The target is a bacterial DUF5615 domain-containing protein, possibly one domain of it: MRLLFDQNLPPRLVTTLVTMYPGSVHVSMVGFDRAADRLVSDYACDHGYIVVTKDADFTELALASGSGLKVVWLRLGNCTTSKIEMVLRDCREAISRLGEDPDARVLSLE

The starting binder is an antibody Fv, with each chain numbered sequentially: VH: QVQLKQSGAELMKPGASVKISCKATGYTFTGHFMEWVKQRPGHGLEWIGEILPMYDFTNYNEKFKGKATLTADTSSNTAYMQLSSLTSEDSAVYYCARDGYSARTGLYIDAFAFWGQGTSVTVSS VL: DIQLTQSPASLSASVGETVTITCRASGNIGEDLAWYQQKQGKSPQLLVYNADNLIDGVPSRFSGSGSGTQYSLKINSLQPEDFGNYYCQHHDVNLLTFGGGTKLELK

Folding the sequences together gives this model.
Amino acid sequence: MRLLFDQNLPPRLVTTLVTMYPGSVHVSMVGFDRAADRLVSDYACDHGYIVVTKDADFTELALASGSGLKVVWLRLGNCTTSKIEMVLRDCREAISRLGEDPDARVLSLE
Amino acid sequence: QVQLKQSGAELMKPGASVKISCKATGYTFTGHFMEWVKQRPGHGLEWIGEILPMYDFTNYNEKFKGKATLTADTSSNTAYMQLSSLTSEDSAVYYCARDGYSARTGLYIDAFAFWGQGTSVTVSS
Amino acid sequence: DIQLTQSPASLSASVGETVTITCRASGNIGEDLAWYQQKQGKSPQLLVYNADNLIDGVPSRFSGSGSGTQYSLKINSLQPEDFGNYYCQHHDVNLLTFGGGTKLELK
């Protein structure tokens, strides 16, 4: 199960989560830093990524697109990279269910 | 054991370029960010930027864009920083550094746990 | 961009004294703050991460604290080896920022 970290998340999550989420990337590592959200969404769908973001805008795309976009929406506020890492580790099963359920689009995490 | 060994001191003329190396041992080089830090006498520590060799990903402090170029050679496990158009303001000690992970939890430490010994660059006036 | 302001810039103290160094952030940083010690002629050494987690091998006379925008490094019962420079650091998403430093000198 592969994650695509949005611009507002730390790029080093790629390295901190490599054992649990191998093959995950940050948008800046695939040339989509400052890219329009639609382009990021299309990339995620084409390559089988789940988008991880703090921004509600991706949740709107997931619900409206019909493209099968899946989003993990982090509602954590200002926090350390290690806090984000811990939440994504602790919620591994819920994120896996999001990925496997063809009708599920958004998982909100606090 | 993680070790970062930097290249030796450099004495440079204004307008020249210099390339500093940081050889990494004791970990998987391609899978970790390498950080670069500048320290001028009396000016404290300044973050220059970072590289993740696996993706050839670089991220720079805006102040150092156009001044510093970060690269890595995965065949020799060596990171490089090139400084261009040297001036007296570039006279400093330069460090490479790497982040850490907790031995107890395996979680990321939001800090630089490993440092090279530093490379002194002196630009003659 | 988050800015870090360390206080004091310089501090004189005697062996056996307790000192506190502060680091103020321009906005809430969620305890994403580290402390480093740098002795003259040496590389920086990490002391504290995530505001209050002491690195293994650092003496227990060192402690970090704080939340929000206000953070402190406390050194109880100063030893001769504790004199040097101290820096705070914050990791933002795309920018790592150091405080201006505090020089701790023998009185």

The site includes helical target residues such as P11, R12, T15, T16, S28, M29, T81, S82 and E85, and loop residues such as N8, L9, V25, N78 and T80. Target R12 forms salt bridges with heavy-chain E35, E50 and D99, while heavy-chain D110 hydrogen-bonds to target T81 and S82. All structures and binding effects here are computed, not measured, and may be mistaken. Each candidate is built on and compared with the incumbent, the best design so far.

What does heavy-chain L107D do? It is predicted to weaken binding greatly. In CDR-H3, the leucine rests against target E85, and with aspartate the complex cannot be modelled reliably. Losing a nonpolar surface may be the cost, perhaps compounded by placing one acid beside another.

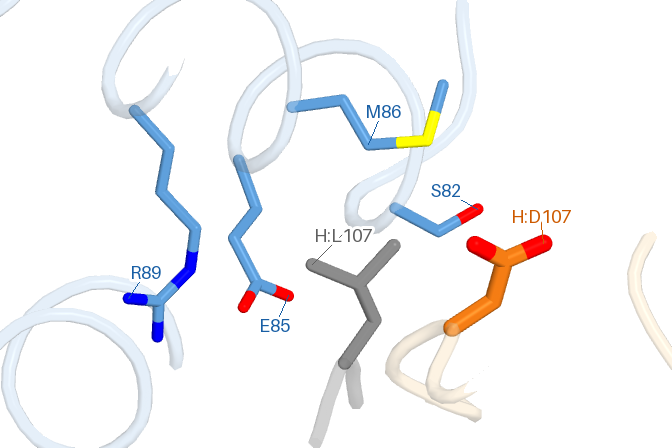
Heavy-chain L107D is shown near target S82, E85, M86 and R89, with the old side chain gray, the new one orange and target residues blue. Throughout, dashed lines are the polar contacts of just the one model drawn; a bond that most other predictions lack is treated as absent in the text.

How does heavy-chain E50K fare? Predicted affinity falls. This CDR-H2 glutamate forms a salt bridge with target R12, whereas lysine brings a positive charge close to that arginine, probably turning attraction into repulsion. Heavy-chain Y101 also loses touch with target T16, and heavy-chain D110 loses its hydrogen bond to the target T81 backbone.

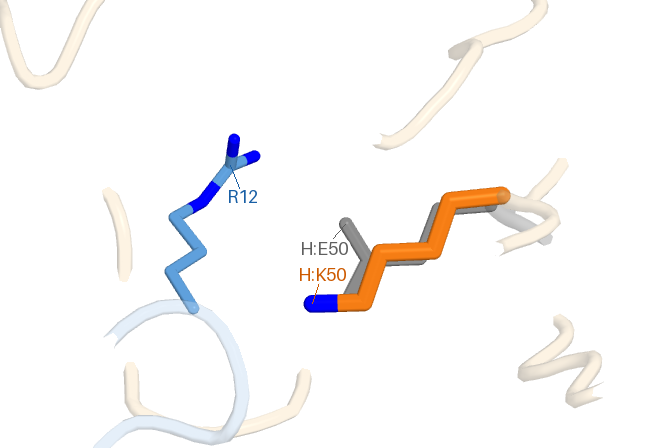
Heavy-chain E50K is shown with target R12.

What about heavy-chain L107T? Predicted affinity decreases sharply, and no dependable binding arrangement emerges. Threonine is uncharged, so repulsion from target E85 cannot be the whole story at this position. Leucine's longer, nonpolar side chain seems to matter in itself.

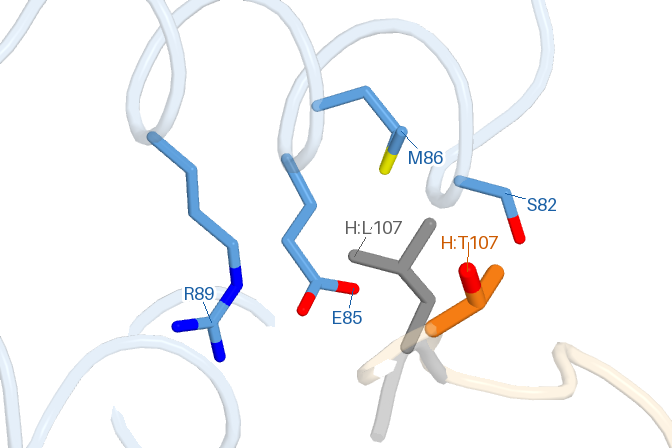
Heavy-chain L107T is shown near target S82, E85, M86 and R89.

What follows from heavy-chain F33E? Predicted affinity is essentially unchanged, and the incumbent stays. The CDR-H1 phenylalanine lies against target P11 and R12, while glutamate only grazes R12 and T15. Light-chain V93 gains contact with target P10, but the heavy chain loses the E35 salt bridge to target R12, along with L52's contact with target T15 and Y55's with target V25. The contacts do not explain why these losses cost so little.

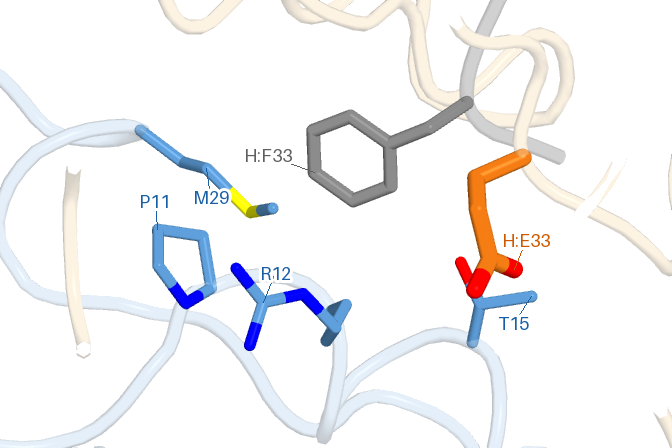
Heavy-chain F33E is shown with target P11, R12, T15 and M29.

And heavy-chain L107N? A large fall in affinity is predicted, again without a trustworthy model of the complex. Asparagine is close to leucine in size but polar, which suggests that the surface beside target E85 suits a hydrophobic partner. Even a glutamate offers methylene groups for a leucine to lean on.

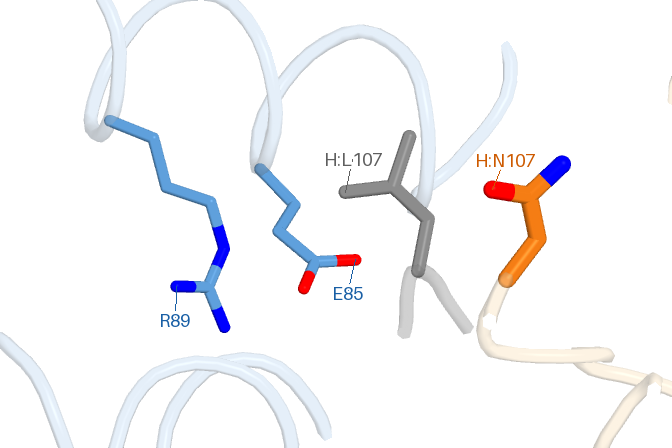
Heavy-chain L107N is laid onto the earlier design's pose beside target E85 and R89.

What happens when heavy-chain E50D is paired with heavy-chain L52Y? Together they are predicted to weaken binding severely. In the incumbent, these CDR-H2 residues supply a salt bridge to target R12 and a contact with target T15, but the candidate's placement is too uncertain to read. Aspartate may fall short of the arginine, or tyrosine may crowd the helix; neither mutation can be singled out.

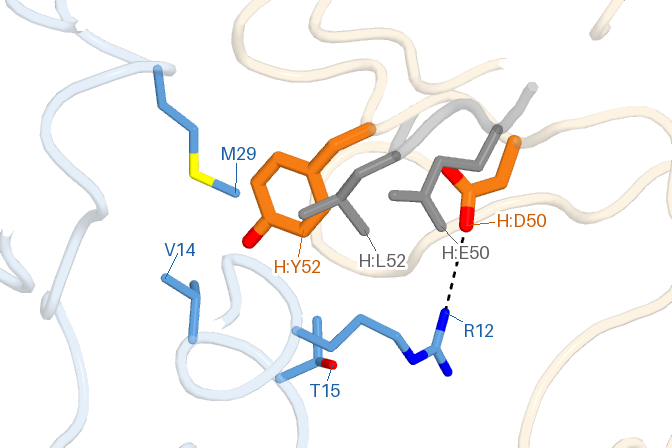
Heavy-chain L52Y and E50D are shown with target R12, V14, T15 and M29.

How do heavy-chain F33Y and light-chain N28D perform together? Predicted affinity decreases. The new tyrosine keeps contact with target R12 but trades P11 for T15. In CDR-L1, residue 28 retains its backbone hydrogen bond to target N78, as a change of side chain can allow. These modest shifts do not clearly account for the decline or assign it to either mutation.

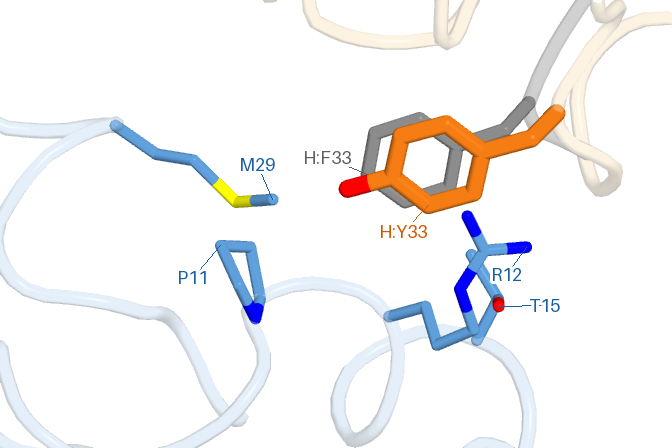
Heavy-chain F33Y is shown with target P11, R12, T15 and M29.

What comes of heavy-chain Y55F with heavy-chain L107T? Predicted affinity falls steeply. The original CDR-H2 tyrosine covers target V14, V25 and M29, and the leucine meets target E85, but the candidate yields no reliable structure to compare. L107T alone has a similar effect, so this says little about the tyrosine's hydroxyl.

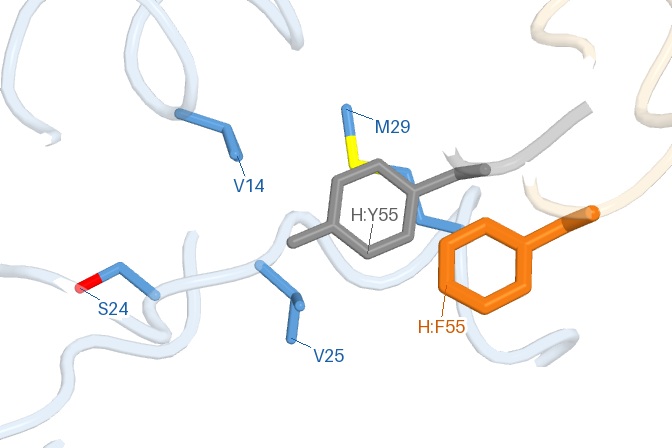
Heavy-chain Y55F is shown with target V14, S24, V25 and M29.

What is the effect of light-chain N50H? It is predicted to weaken binding considerably. The CDR-L2 asparagine touches target T80 and hydrogen-bonds to S82, whereas histidine merely brushes S82 and the binder shifts. Heavy-chain D110 loses its hydrogen bonds to target T81, and heavy-chain Y55 leaves target V14. The bulkier ring probably cannot reproduce the amide's geometry.

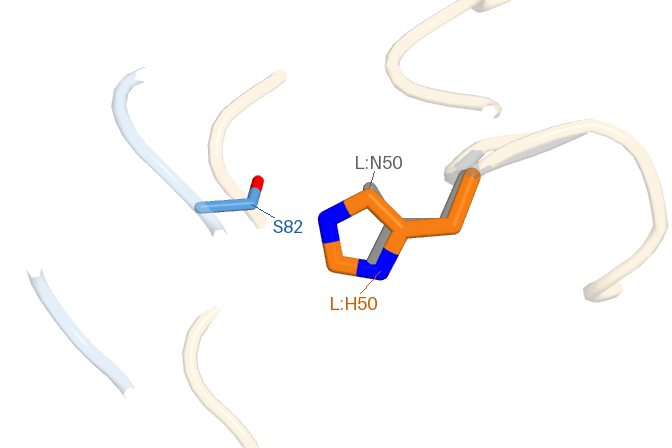
Light-chain N50H is shown beside target S82, with the old binder laid onto the new pose.

Where does heavy-chain F57W lead? Predicted affinity rises, and this candidate becomes the incumbent. Tryptophan preserves the CDR-H2 phenylalanine's contacts with target P11, S28 and M29 and adds a hydrogen bond to S28. Indole offers both a broad aromatic face and an NH donor, which plausibly suits a nonpolar patch containing a serine.

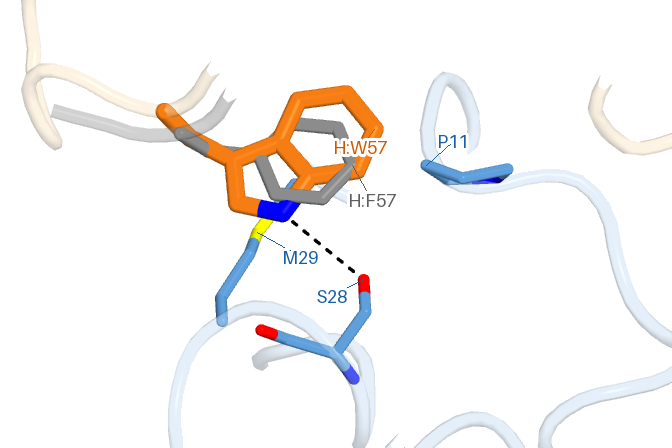
Heavy-chain F57W is shown with target P11, S28 and M29.

With W57 in place, what do light-chain G30T and D32L do? Predicted affinity decreases greatly. In CDR-L1, glycine only skims target N78, C79 and T80, while threonine settles against N78; leucine touches T80 as aspartate does. However, light-chain N28 and N50 lose their hydrogen bonds to target N78 and S82, respectively, and heavy-chain D110 fits less closely against target T81. The pair may disturb this polar network, though the share of each mutation is unknown.

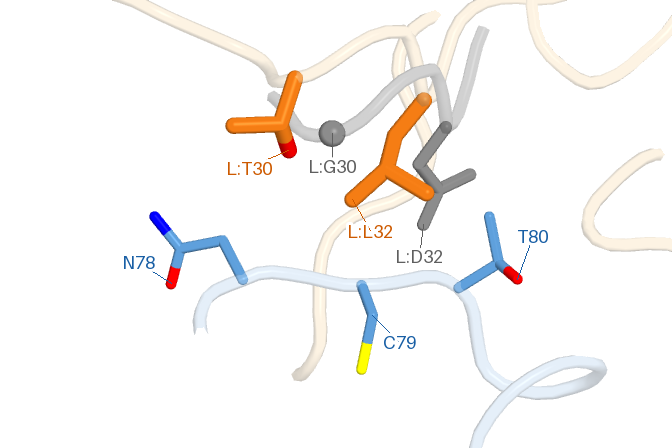
Light-chain D32L and G30T are shown with target N78, C79 and T80.

How does light-chain V93M compare? It is predicted to weaken binding. Valine in CDR-L3 contacts target N8 and L9, and methionine extends this to P10. Meanwhile, heavy-chain D110 loses both its packing and its hydrogen bonding with target T81. The longer side chain may gain local contact at the expense of the fit nearby.

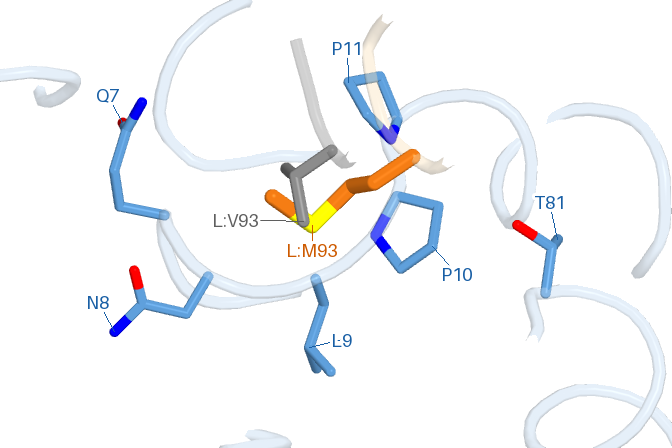
Light-chain V93M is shown with target Q7, N8, L9, P10, P11 and T81.

What results from heavy-chain Y101R with light-chain L96I? Predicted affinity increases, and both mutations join W57 in the new incumbent. Arginine in CDR-H3 lies against target T16 as tyrosine does, while isoleucine in CDR-L3 lightly touches target R12, where leucine has no consistent contact. Heavy-chain L52 gains target M29, but heavy-chain Y55 loses target V14 and heavy-chain D99 loses its salt bridge to target R12. This exchange does not readily explain the gain, and neither mutation can take the credit alone.

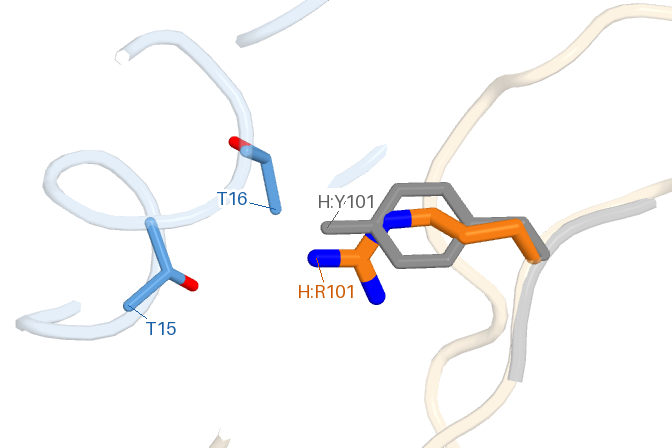
Heavy-chain Y101R is shown with target T15 and T16.

What do heavy-chain L107Y and light-chain H91Y bring? Predicted affinity falls markedly. The tyrosine at 107 meets target R89 instead of E85, and the one at 91, in CDR-L3, gives up histidine's contact with target R12. Heavy-chain W57 loses a hydrogen bond to the target S28 backbone, and heavy-chain D110 loses packing against target T81 and its bond to that residue's backbone. The larger rings may unsettle the interface, but their effects cannot be separated.

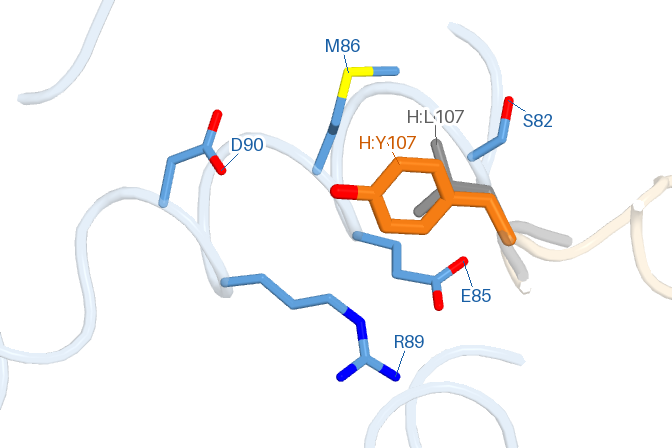
Heavy-chain L107Y is shown with target S82, E85, M86, R89 and D90.

The best design overall carries heavy-chain F57W and Y101R and light-chain L96I. It has a confidently modelled interface and a predicted affinity far above the starting binder's: VH: QVQLKQSGAELMKPGASVKISCKATGYTFTGHFMEWVKQRPGHGLEWIGEILPMYDWTNYNEKFKGKATLTADTSSNTAYMQLSSLTSEDSAVYYCARDGRSARTGLYIDAFAFWGQGTSVTVSS VL: DIQLTQSPASLSASVGETVTITCRASGNIGEDLAWYQQKQGKSPQLLVYNADNLIDGVPSRFSGSGSGTQYSLKINSLQPEDFGNYYCQHHDVNLITFGGGTKLELK

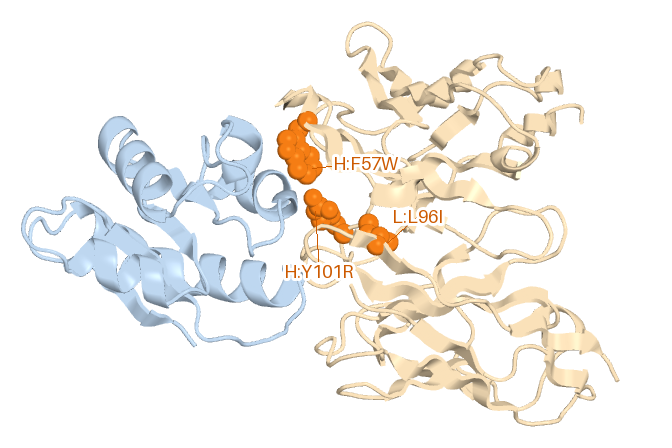
The whole final complex shows the target in pale blue, the binder in pale orange and the side chains that differ from the start as orange spheres.

What, then, does this target want? Around target R12, the predictions favor glutamates at heavy-chain 35 and 50, with heavy-chain Y108 hydrogen-bonding to the arginine and light-chain H91 alongside, although the heavy-chain D99 salt bridge appears dispensable. Over target P11, S28 and M29, they favor tryptophan at heavy-chain 57, an aromatic that can donate a hydrogen bond, with heavy-chain L52 and Y55 also covering M29. Beside target E85, they favor leucine at heavy-chain 107. Along target N78 to S82, they favor preserving the hydrogen bonds of heavy-chain D110 and light-chain N28 and N50. Heavy-chain R101 and light-chain I96 are supported only as a pair.

The predictions argue against a positive charge at heavy-chain 50, small polar or acidic side chains at heavy-chain 107, and added bulk such as histidine at light-chain 50 or methionine at light-chain 93. They also caution against any extra contact that comes at the cost of heavy-chain D110's hold on target T81.